# Design review: an antibody Fv against ThiS

The target was thiamine biosynthesis protein ThiS from Chloroflexota.

Target sequence: MINIILNGKEIKINKLLSVQQLLIKENLDKKMLAVAINGSIIERQDYEQTIIEEEDRIEIVRPVGGG

Starting Fv, with heavy (HC) and light (LC) chains each numbered sequentially: VH: QITLKESGPTLVKPTQTLTLTCTFSGFSLSAISVRVSWIRQPPGKALEWLALIRFGNYRHNNPSLKSRLTVTKDTSKNQVVLTMTNMDPVDTATYYCARLNYDGSFEYWGQGTLVTVSS VL: DIQMTQSPSSLSTSVGDRVTITCRASQGDSYFFAWYQQKPGKAPKLLIYEASSLQSGVASRFSGSGSGTDFTFTISSLQPEDVATYFCQQVRKRPYTFGQGTKLEIK

Backbone model:
Amino acid sequence: MINIILNGKEIKINKLLSVQQLLIKENLDKKMLAVAINGSIIERQDYEQTIIEEEDRIEIVRPVGGG
Amino acid sequence: QITLKESGPTLVKPTQTLTLTCTFSGFSLSAISVRVSWIRQPPGKALEWLALIRFGNYRHNNPSLKSRLTVTKDTSKNQVVLTMTNMDPVDTATYYCARLNYDGSFEYWGQGTLVTVSS
Amino acid sequence: DIQMTQSPSSLSTSVGDRVTITCRASQGDSYFFAWYQQKPGKAPKLLIYEASSLQSGVASRFSGSGSGTDFTFTISSLQPEDVATYFCQQVRKRPYTFGQGTKLEIK
Repeated sequence: MINIILNGKEIKINKLLSVQQLLIKENLDKKMLAVAINGSIIERQDYEQTIIEEEDRIEIVRPVGGG
Repeated sequence: QITLKESGPTLVKPTQTLTLTCTFSGFSLSAISVRVSWIRQPPGKALEWLALIRFGNYRHNNPSLKSRLTVTKDTSKNQVVLTMTNMDPVDTATYYCARLNYDGSFEYWGQGTLVTVSS
Repeated sequence: DIQMTQSPSSLSTSVGDRVTITCRASQGDSYFFAWYQQKPGKAPKLLIYEASSLQSGVASRFSGSGSGTDFTFTISSLQPEDVATYFCQQVRKRPYTFGQGTKLEIK
């Protein structure tokens, strides 16, 4: 099990996940969203290759200005 | 073909600052999936993980050495640089750079460079 | 920090023998564990990742298993080229830590 912070809430995961896999797990993979890990923006094209690590702080938000 | 190569001085005097460079080929440090670590091995002893650098300014140093270590990257030169201050004879070791796989294991290693710290 | 206790520290055995090396982590699970081979003067070579998955290009006589905090590395039939030091690694939590190694020799 590894521990992450998702939108300020502690979440435990039992396997290494990409950002894309996390979005699928949270039922967010088909939404227009902004994703940041530890303050760094992750572009949609990088979701599948970006691996989430122990103690990562992840922010998933709707972009300002809608869309 | 992915390769990593460490370069820098092989002899350092106590109290001096060590600077080592890792040069990569076969992949770009600008890729967001790329994670690189520095790892050392004193002669006849266990490997010790020193630092990790990944996308953005995100980096981690081994807490036991935290204030002595600086890791930076230069994506234009495809290089990662380790700086270690206040060297001591106990820091004598072979220094490796290595690329992490997705699971956190290290498939790709440089050949290592022996750094001897002595008067 | 996760402490790694590897046993034995050295082992001398015969070609064809089964070799077993163990590693105990103070915390962990089988997903976040790797085994390496290191020959003198060379960088480590990854053999087993995710505790039990064989790395591409690695001979099938090498295997890994484990659960909880106890992990085992096995060479089913020792070959002359397997003379090396073997060590485990956890990647569950930073700082990443390695076992002290097992020096394997042929008697």

Every structure and binding outcome described here came from computation, not experiment.

## 1. HC Ser33Asn/LC Arg92Tyr

The starting design, the first reference, could not be placed reliably on the target, so HC Ser33 and LC Arg92 had no assignable partners. The complex bearing these edits was predicted to be looser than the reference. It also lacked a dependable pose, leaving the result unexplained.

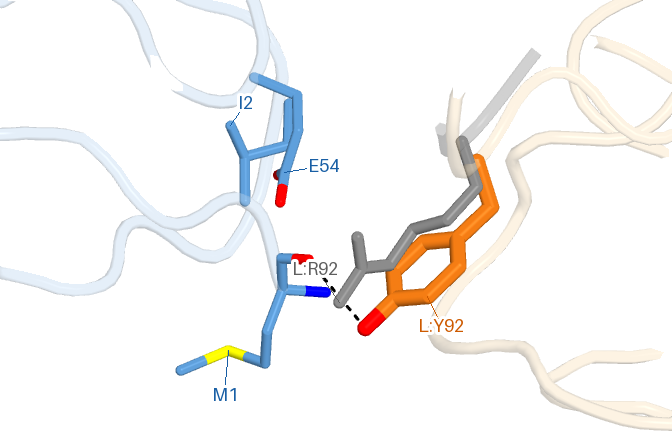
LC Arg92Tyr is shown with the old side chain in gray, the new one in orange, and target Met1, Ile2 and Glu54 in blue. These views use one predicted model apiece and draw its polar contacts as dashes; the discussion ignores those that don't recur across predictions.

## 2. HC Ser33Arg/Arg54Glu

These edits added a positive charge to CDR-H1 and reversed one in CDR-H2, at positions without known contacts. Predicted binding was lower. The pose stayed uncertain, so neither charge could be blamed.

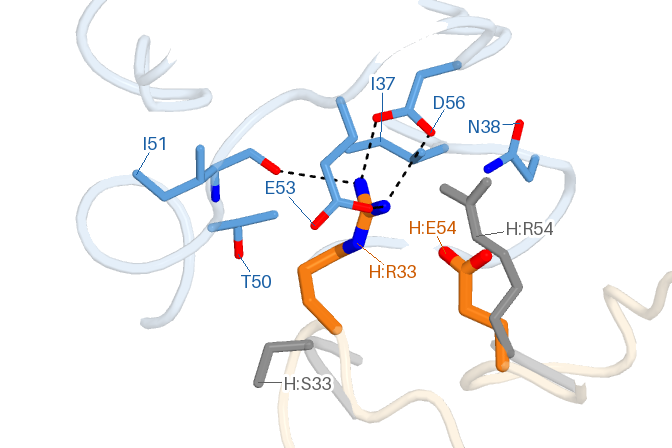
HC Ser33Arg/Arg54Glu appears near target Ile51, Glu53 and Asp56, with the old binder laid onto the new pose.

## 3. HC Ile32Val/Asp103Val

HC Ile32 was shortened and HC Asp103 lost its charge; neither had defined partners. The computation classed this variant as affinity-reducing. No trustworthy contacts emerged to say why.

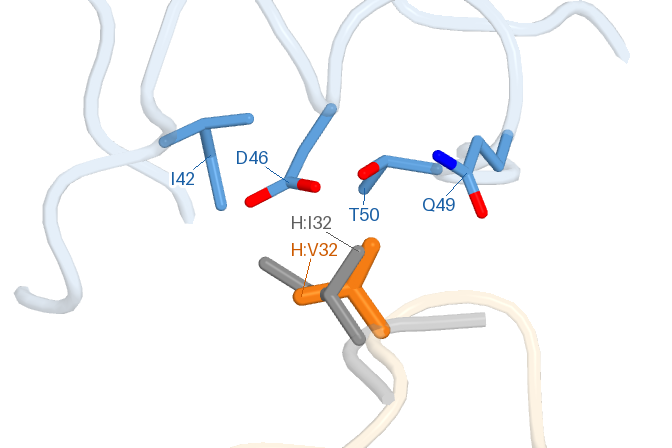
HC Ile32Val is shown with target Ile42, Asp46, Gln49 and Thr50.

## 4. LC Ser53Asn/Arg92Tyr

This variant altered CDR-L2 and CDR-L3, where the original contacts were likewise unknown. The complex was predicted to form less readily, again without a settled pose. Both variants carrying LC Tyr92 had fallen behind, but neither isolated it.

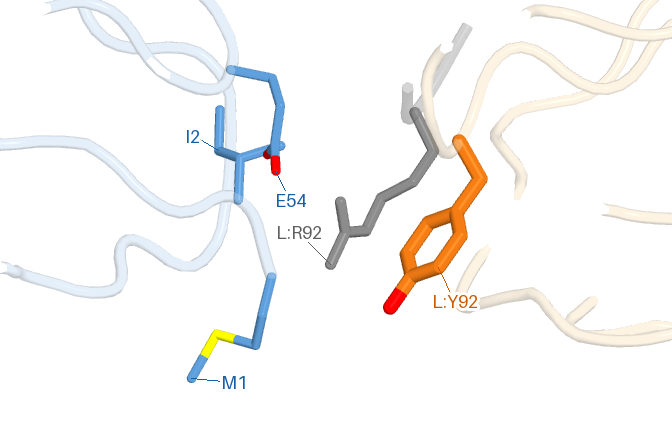
LC Arg92Tyr is shown with target Met1, Ile2 and Glu54.

## 5. HC Arg54Tyr/LC Phe32Ile

CDR-H2 gained an aromatic ring and CDR-L1 lost one, at positions still unplaced on the target. With these edits, the modelled complex was weaker. Its geometry was too uncertain to suggest a cause.

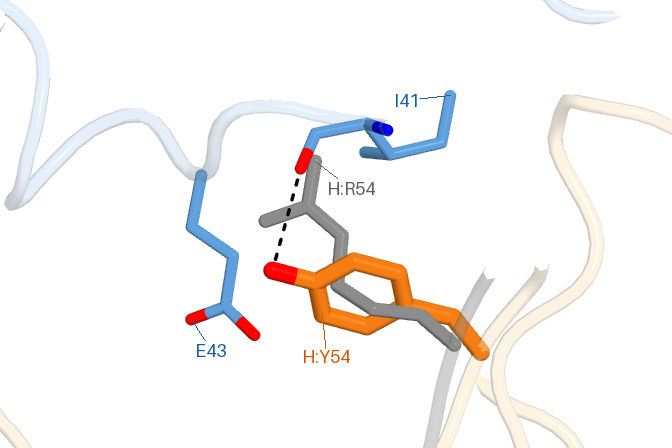
HC Arg54Tyr appears near target Ile41 and Glu43, with the old binder laid onto the new pose.

## 6. HC Tyr58Glu/Tyr102Arg

Two tyrosines without assignable contacts, in CDR-H2 and CDR-H3, became charged residues. The predicted hold on the target was far tighter, and this variant became the reference.

A credible pose emerged. HC Glu58 lay against target Asn38 and hydrogen-bonded to it, while HC Arg102 bonded to the backbone of target Leu16 and rested on target Ile51. Directional polar contacts from two loops may have fixed the orientation, although the edits' contributions could not be separated.

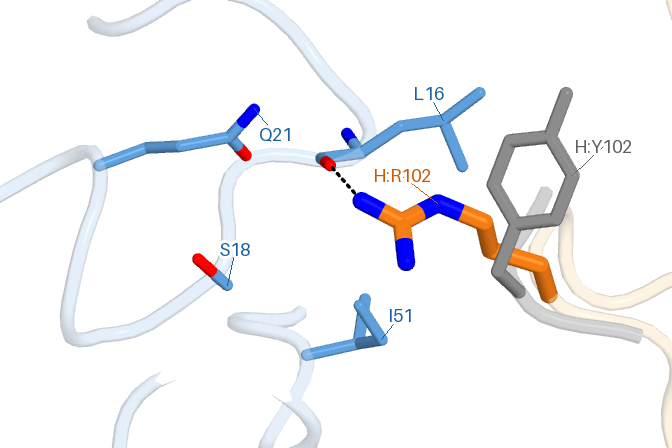
HC Tyr102Arg is shown with target Leu16, Ser18, Gln21 and Ile51.

## 7. HC Arg54His/LC Arg92Met

HC Arg54 had formed salt bridges with target Glu53 and Asp56. LC Arg92 had paired with target Glu54 and hydrogen-bonded to the backbone of target Met1. The edited complex was predicted to be far looser than the reference. It had no reliable pose, plausibly because both edits withdrew positive charge from an acidic loop.

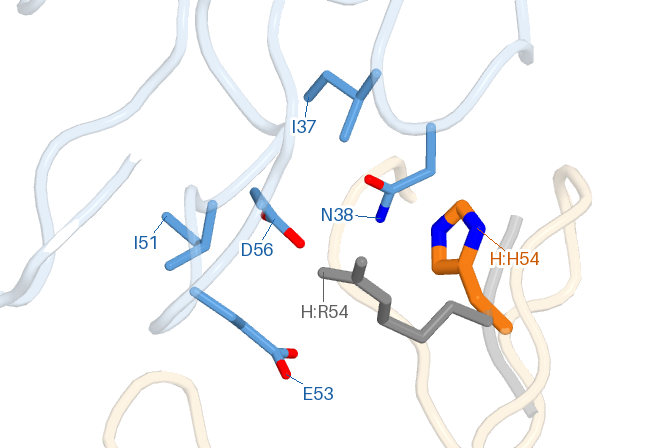
HC Arg54His appears near target Ile51, Glu53 and Asp56, with the variant laid onto the earlier design's pose.

## 8. HC Phe55Ser/LC Arg92Tyr

HC Phe55 had nestled against target Ile37, Ser40, Ile42 and Thr50, while LC Arg92 engaged target Met1 and Glu54. Computed binding was much lower for this pair, and the binder could no longer be placed with confidence. Serine was probably too small and polar for that largely hydrophobic patch, though the LC edit may have contributed.

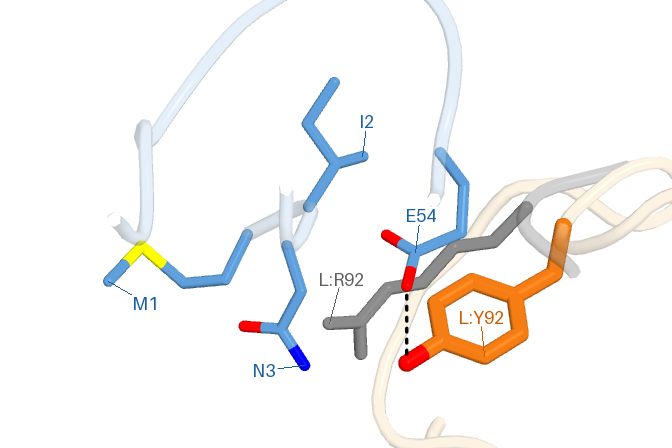
LC Arg92Tyr is shown with target Met1, Ile2, Asn3 and Glu54.

## 9. HC Glu58Asn/Asp103Glu

HC Glu58 had bonded to and leaned on target Asn38, and HC Asp103 had rested against target Leu16. The variant was predicted to be affinity-enhancing and became the reference.

HC Asn58 kept the hydrogen bond, suggesting that no charge was needed there, while HC Glu103 only grazed target Leu16. HC Ile32 gained packing with target Thr50, HC Arg35 met target Ile51, and LC Asp29 bonded to the backbone of target Met1. HC Arg102, LC Lys93 and LC Tyr96 lost polar links to target Leu16, Glu55 and Glu53, respectively. The benefit may have come from this wider resettling.

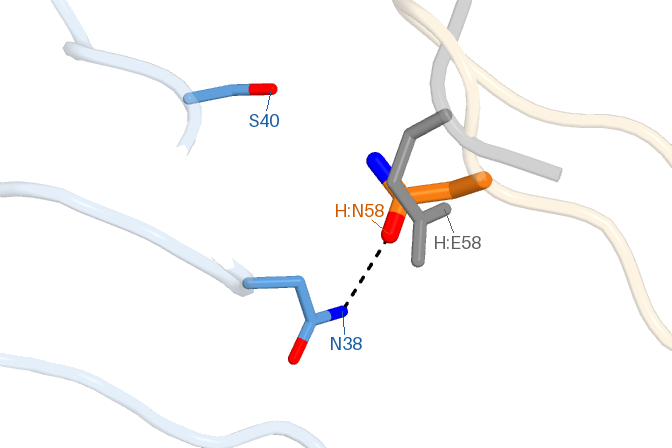
HC Glu58Asn is shown with target Asn38 and Ser40.

## 10. HC Ser33Leu/LC Arg94Lys

HC Ser33 had touched target Gln49; LC Arg94 had a salt bridge to target Glu53 and a hydrogen bond to the backbone of target Glu54. After these edits, the complex was expected to form less readily.

Leucine kept the packing and lysine the salt bridge, but the backbone bond disappeared, perhaps because it needed arginine's broader hydrogen-bonding group. Despite new polar contacts elsewhere, HC Ile32, Arg35 and Arg102 also released target Thr50, Ile51 and Gln21, respectively.

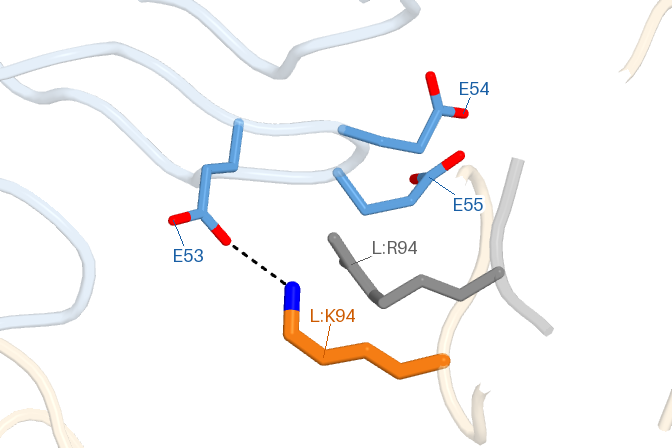
LC Arg94Lys is shown with target Glu53, Glu54 and Glu55.

## 11. HC Phe55Leu/LC Arg94Gly

HC Phe55 had covered the patch around target Ile37 and Ile42, and LC Arg94 had held target Glu53 and Glu54. When both were replaced, the predicted complex was weaker.

Leucine reached only target Ile37, and glycine made no lasting contact. The HC contacts lost in variant 10 went again. New salt bridges from LC Arg92 and Lys93 to target Glu54 and Glu55 apparently could not compensate for the smaller side chains.

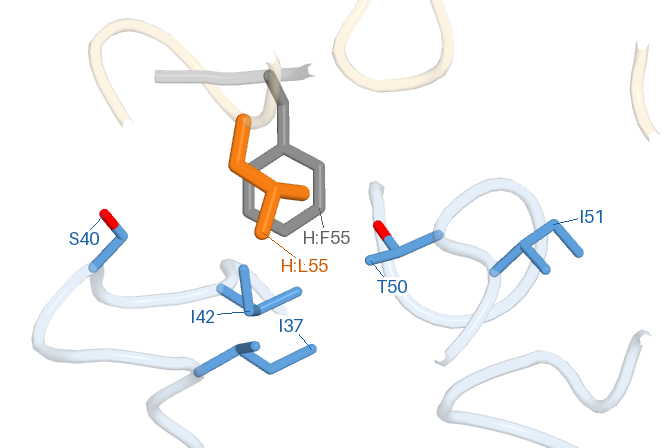
HC Phe55Leu is shown with target Ile37, Ser40, Ile42 and Thr50.

## 12. HC Arg35Ser/Asn58Leu

HC Arg35 had lain across target Ile51 and Glu53, pairing with the latter's charge, and HC Asn58 had bonded to target Asn38. The computed hold on the target became far looser. No dependable pose remained. Serine cannot supply that salt bridge, nor leucine a side-chain hydrogen bond, so either loss could have been responsible.

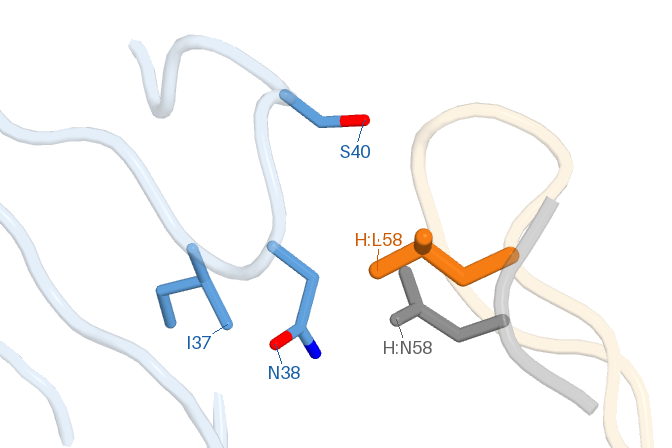
HC Asn58Leu is shown with target Ile37, Asn38 and Ser40.

## 13. HC Arg102Ile/Gly104His

HC Arg102 had combined a hydrogen bond to target Gln21, a salt bridge to target Glu48 and packing against target Ile51. HC Gly104 had just brushed target Leu16. The complex with these edits was modelled as much looser than the reference.

Isoleucine kept only the packing. Histidine settled against target Leu16 and Glu53, but HC Ser33 left target Gln49 and LC Phe32 left target Asn14. Losing arginine's polar tip probably mattered, although histidine's bulk may also have shifted the fit.

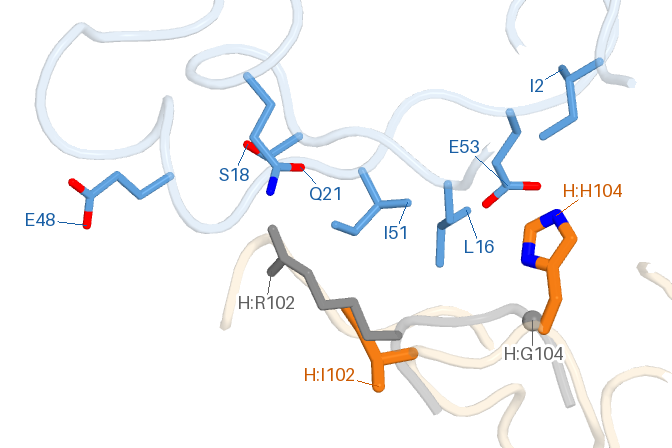
HC Arg102Ile/Gly104His is shown with target Leu16, Gln21, Glu48, Ile51 and Glu53.

## 14. LC Arg92Gln/Tyr96Trp

In this reference, LC Arg92 had bonded only to the backbone of target Met1, and LC Tyr96 had skimmed target Glu53. Predicted binding was higher, making this variant the reference.

Glutamine preserved the bond without a charge, and tryptophan remained marginal. LC Asp29 gained packing against target Met1, and the LC Arg94 backbone bonded to target Glu54, while HC Arg54 and LC Arg94 lost their salt bridges to target Glu53. Closer LC seating may have outweighed those losses, but neither edit could be credited alone.

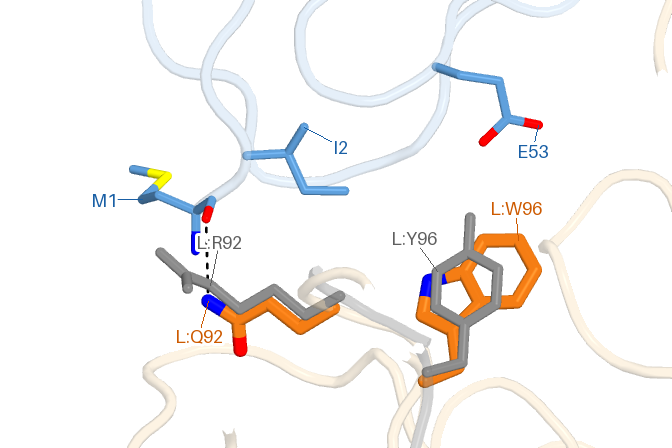
LC Arg92Gln/Tyr96Trp is shown with target Met1, Ile2 and Glu53.

## 15. HC Ser33Asp/Arg102Ile

HC Ser33 had met target Gln49, while HC Arg102 engaged target Gln21, Ile51 and both the side chain and backbone of target Glu48. The prediction classed this pair as strongly affinity-reducing.

Both new residues retained the packing, but arginine's polar bonds vanished. A second large drop with HC Ile102 pointed to those bonds, though the added aspartate on an acidic surface was another possible cost.

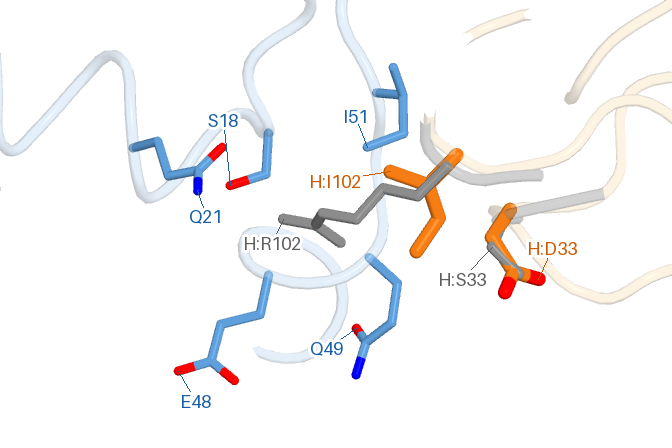
HC Ser33Asp/Arg102Ile is shown with target Gln21, Glu48, Gln49 and Ile51.

## 16. HC His60Arg/Gly104Ser

HC His60 had no persistent partner, and HC Gly104 had scarcely reached target Leu16. With these edits, the complex was predicted to form less readily.

Arginine paired with target Asp56 and bonded to the backbone of target Glu55, while serine grazed target Leu16 and Glu53. Other contacts appeared too, but HC Ile32 lost target Thr50 and LC Gln92 lost its bond to target Met1. The contacts did not clearly explain the decline; CDR-H3 may have needed glycine's small size or flexibility.

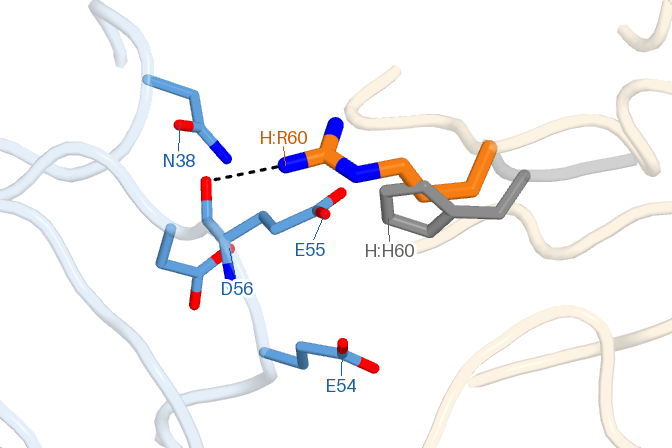
HC His60Arg is shown with target Asn38, Glu54, Glu55 and Asp56.

## The resulting design and what ThiS favored

Variant 14 was the best overall, carrying HC Tyr58Asn/Tyr102Arg/Asp103Glu and LC Arg92Gln/Tyr96Trp. It was predicted to bind far better than the start, with moderate confidence in its interface.

Final sequence: VH: QITLKESGPTLVKPTQTLTLTCTFSGFSLSAISVRVSWIRQPPGKALEWLALIRFGNNRHNNPSLKSRLTVTKDTSKNQVVLTMTNMDPVDTATYYCARLNREGSFEYWGQGTLVTVSS VL: DIQMTQSPSSLSTSVGDRVTITCRASQGDSYFFAWYQQKPGKAPKLLIYEASSLQSGVASRFSGSGSGTDFTFTISSLQPEDVATYFCQQVQKRPWTFGQGTKLEIK

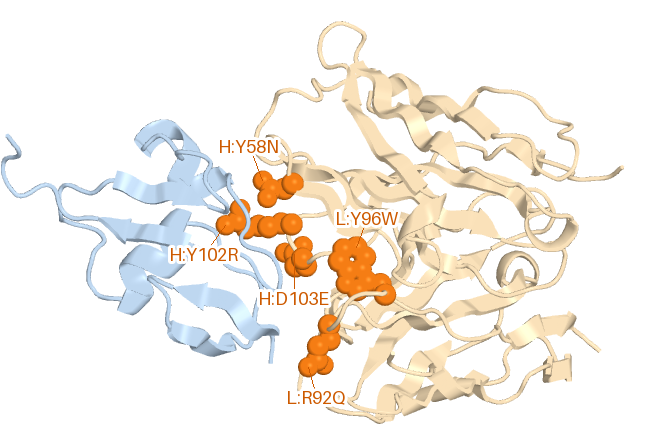
The whole final complex shows the target in pale blue, the binder in pale orange and side chains that differ from the start as orange spheres.

Because all edits came in pairs, single-position preferences remained inferences. The predictions favored arginine at HC 102, reaching target Gln21, Glu48 and Ile51, and at HC 35 and 54, facing target Glu53 and Asp56. They favored broad hydrophobic side chains nearby: HC Phe55 on target Ile37 and Ile42, HC Ile32 on target Thr50, and LC Phe32 on target Ile2 and Asn14 through Leu16. Neutral amides sufficed at HC 58 for target Asn38 and at LC 92 for the backbone of target Met1, while LC Arg94 held the backbone of target Glu54.

The predictions disfavored variants that replaced those arginines, shrank HC Phe55, enlarged HC Ser33 or Gly104, or put leucine at HC 58 or tyrosine or methionine at LC 92. Extra salt bridges did not rescue variants that gave up existing packing and hydrogen bonds.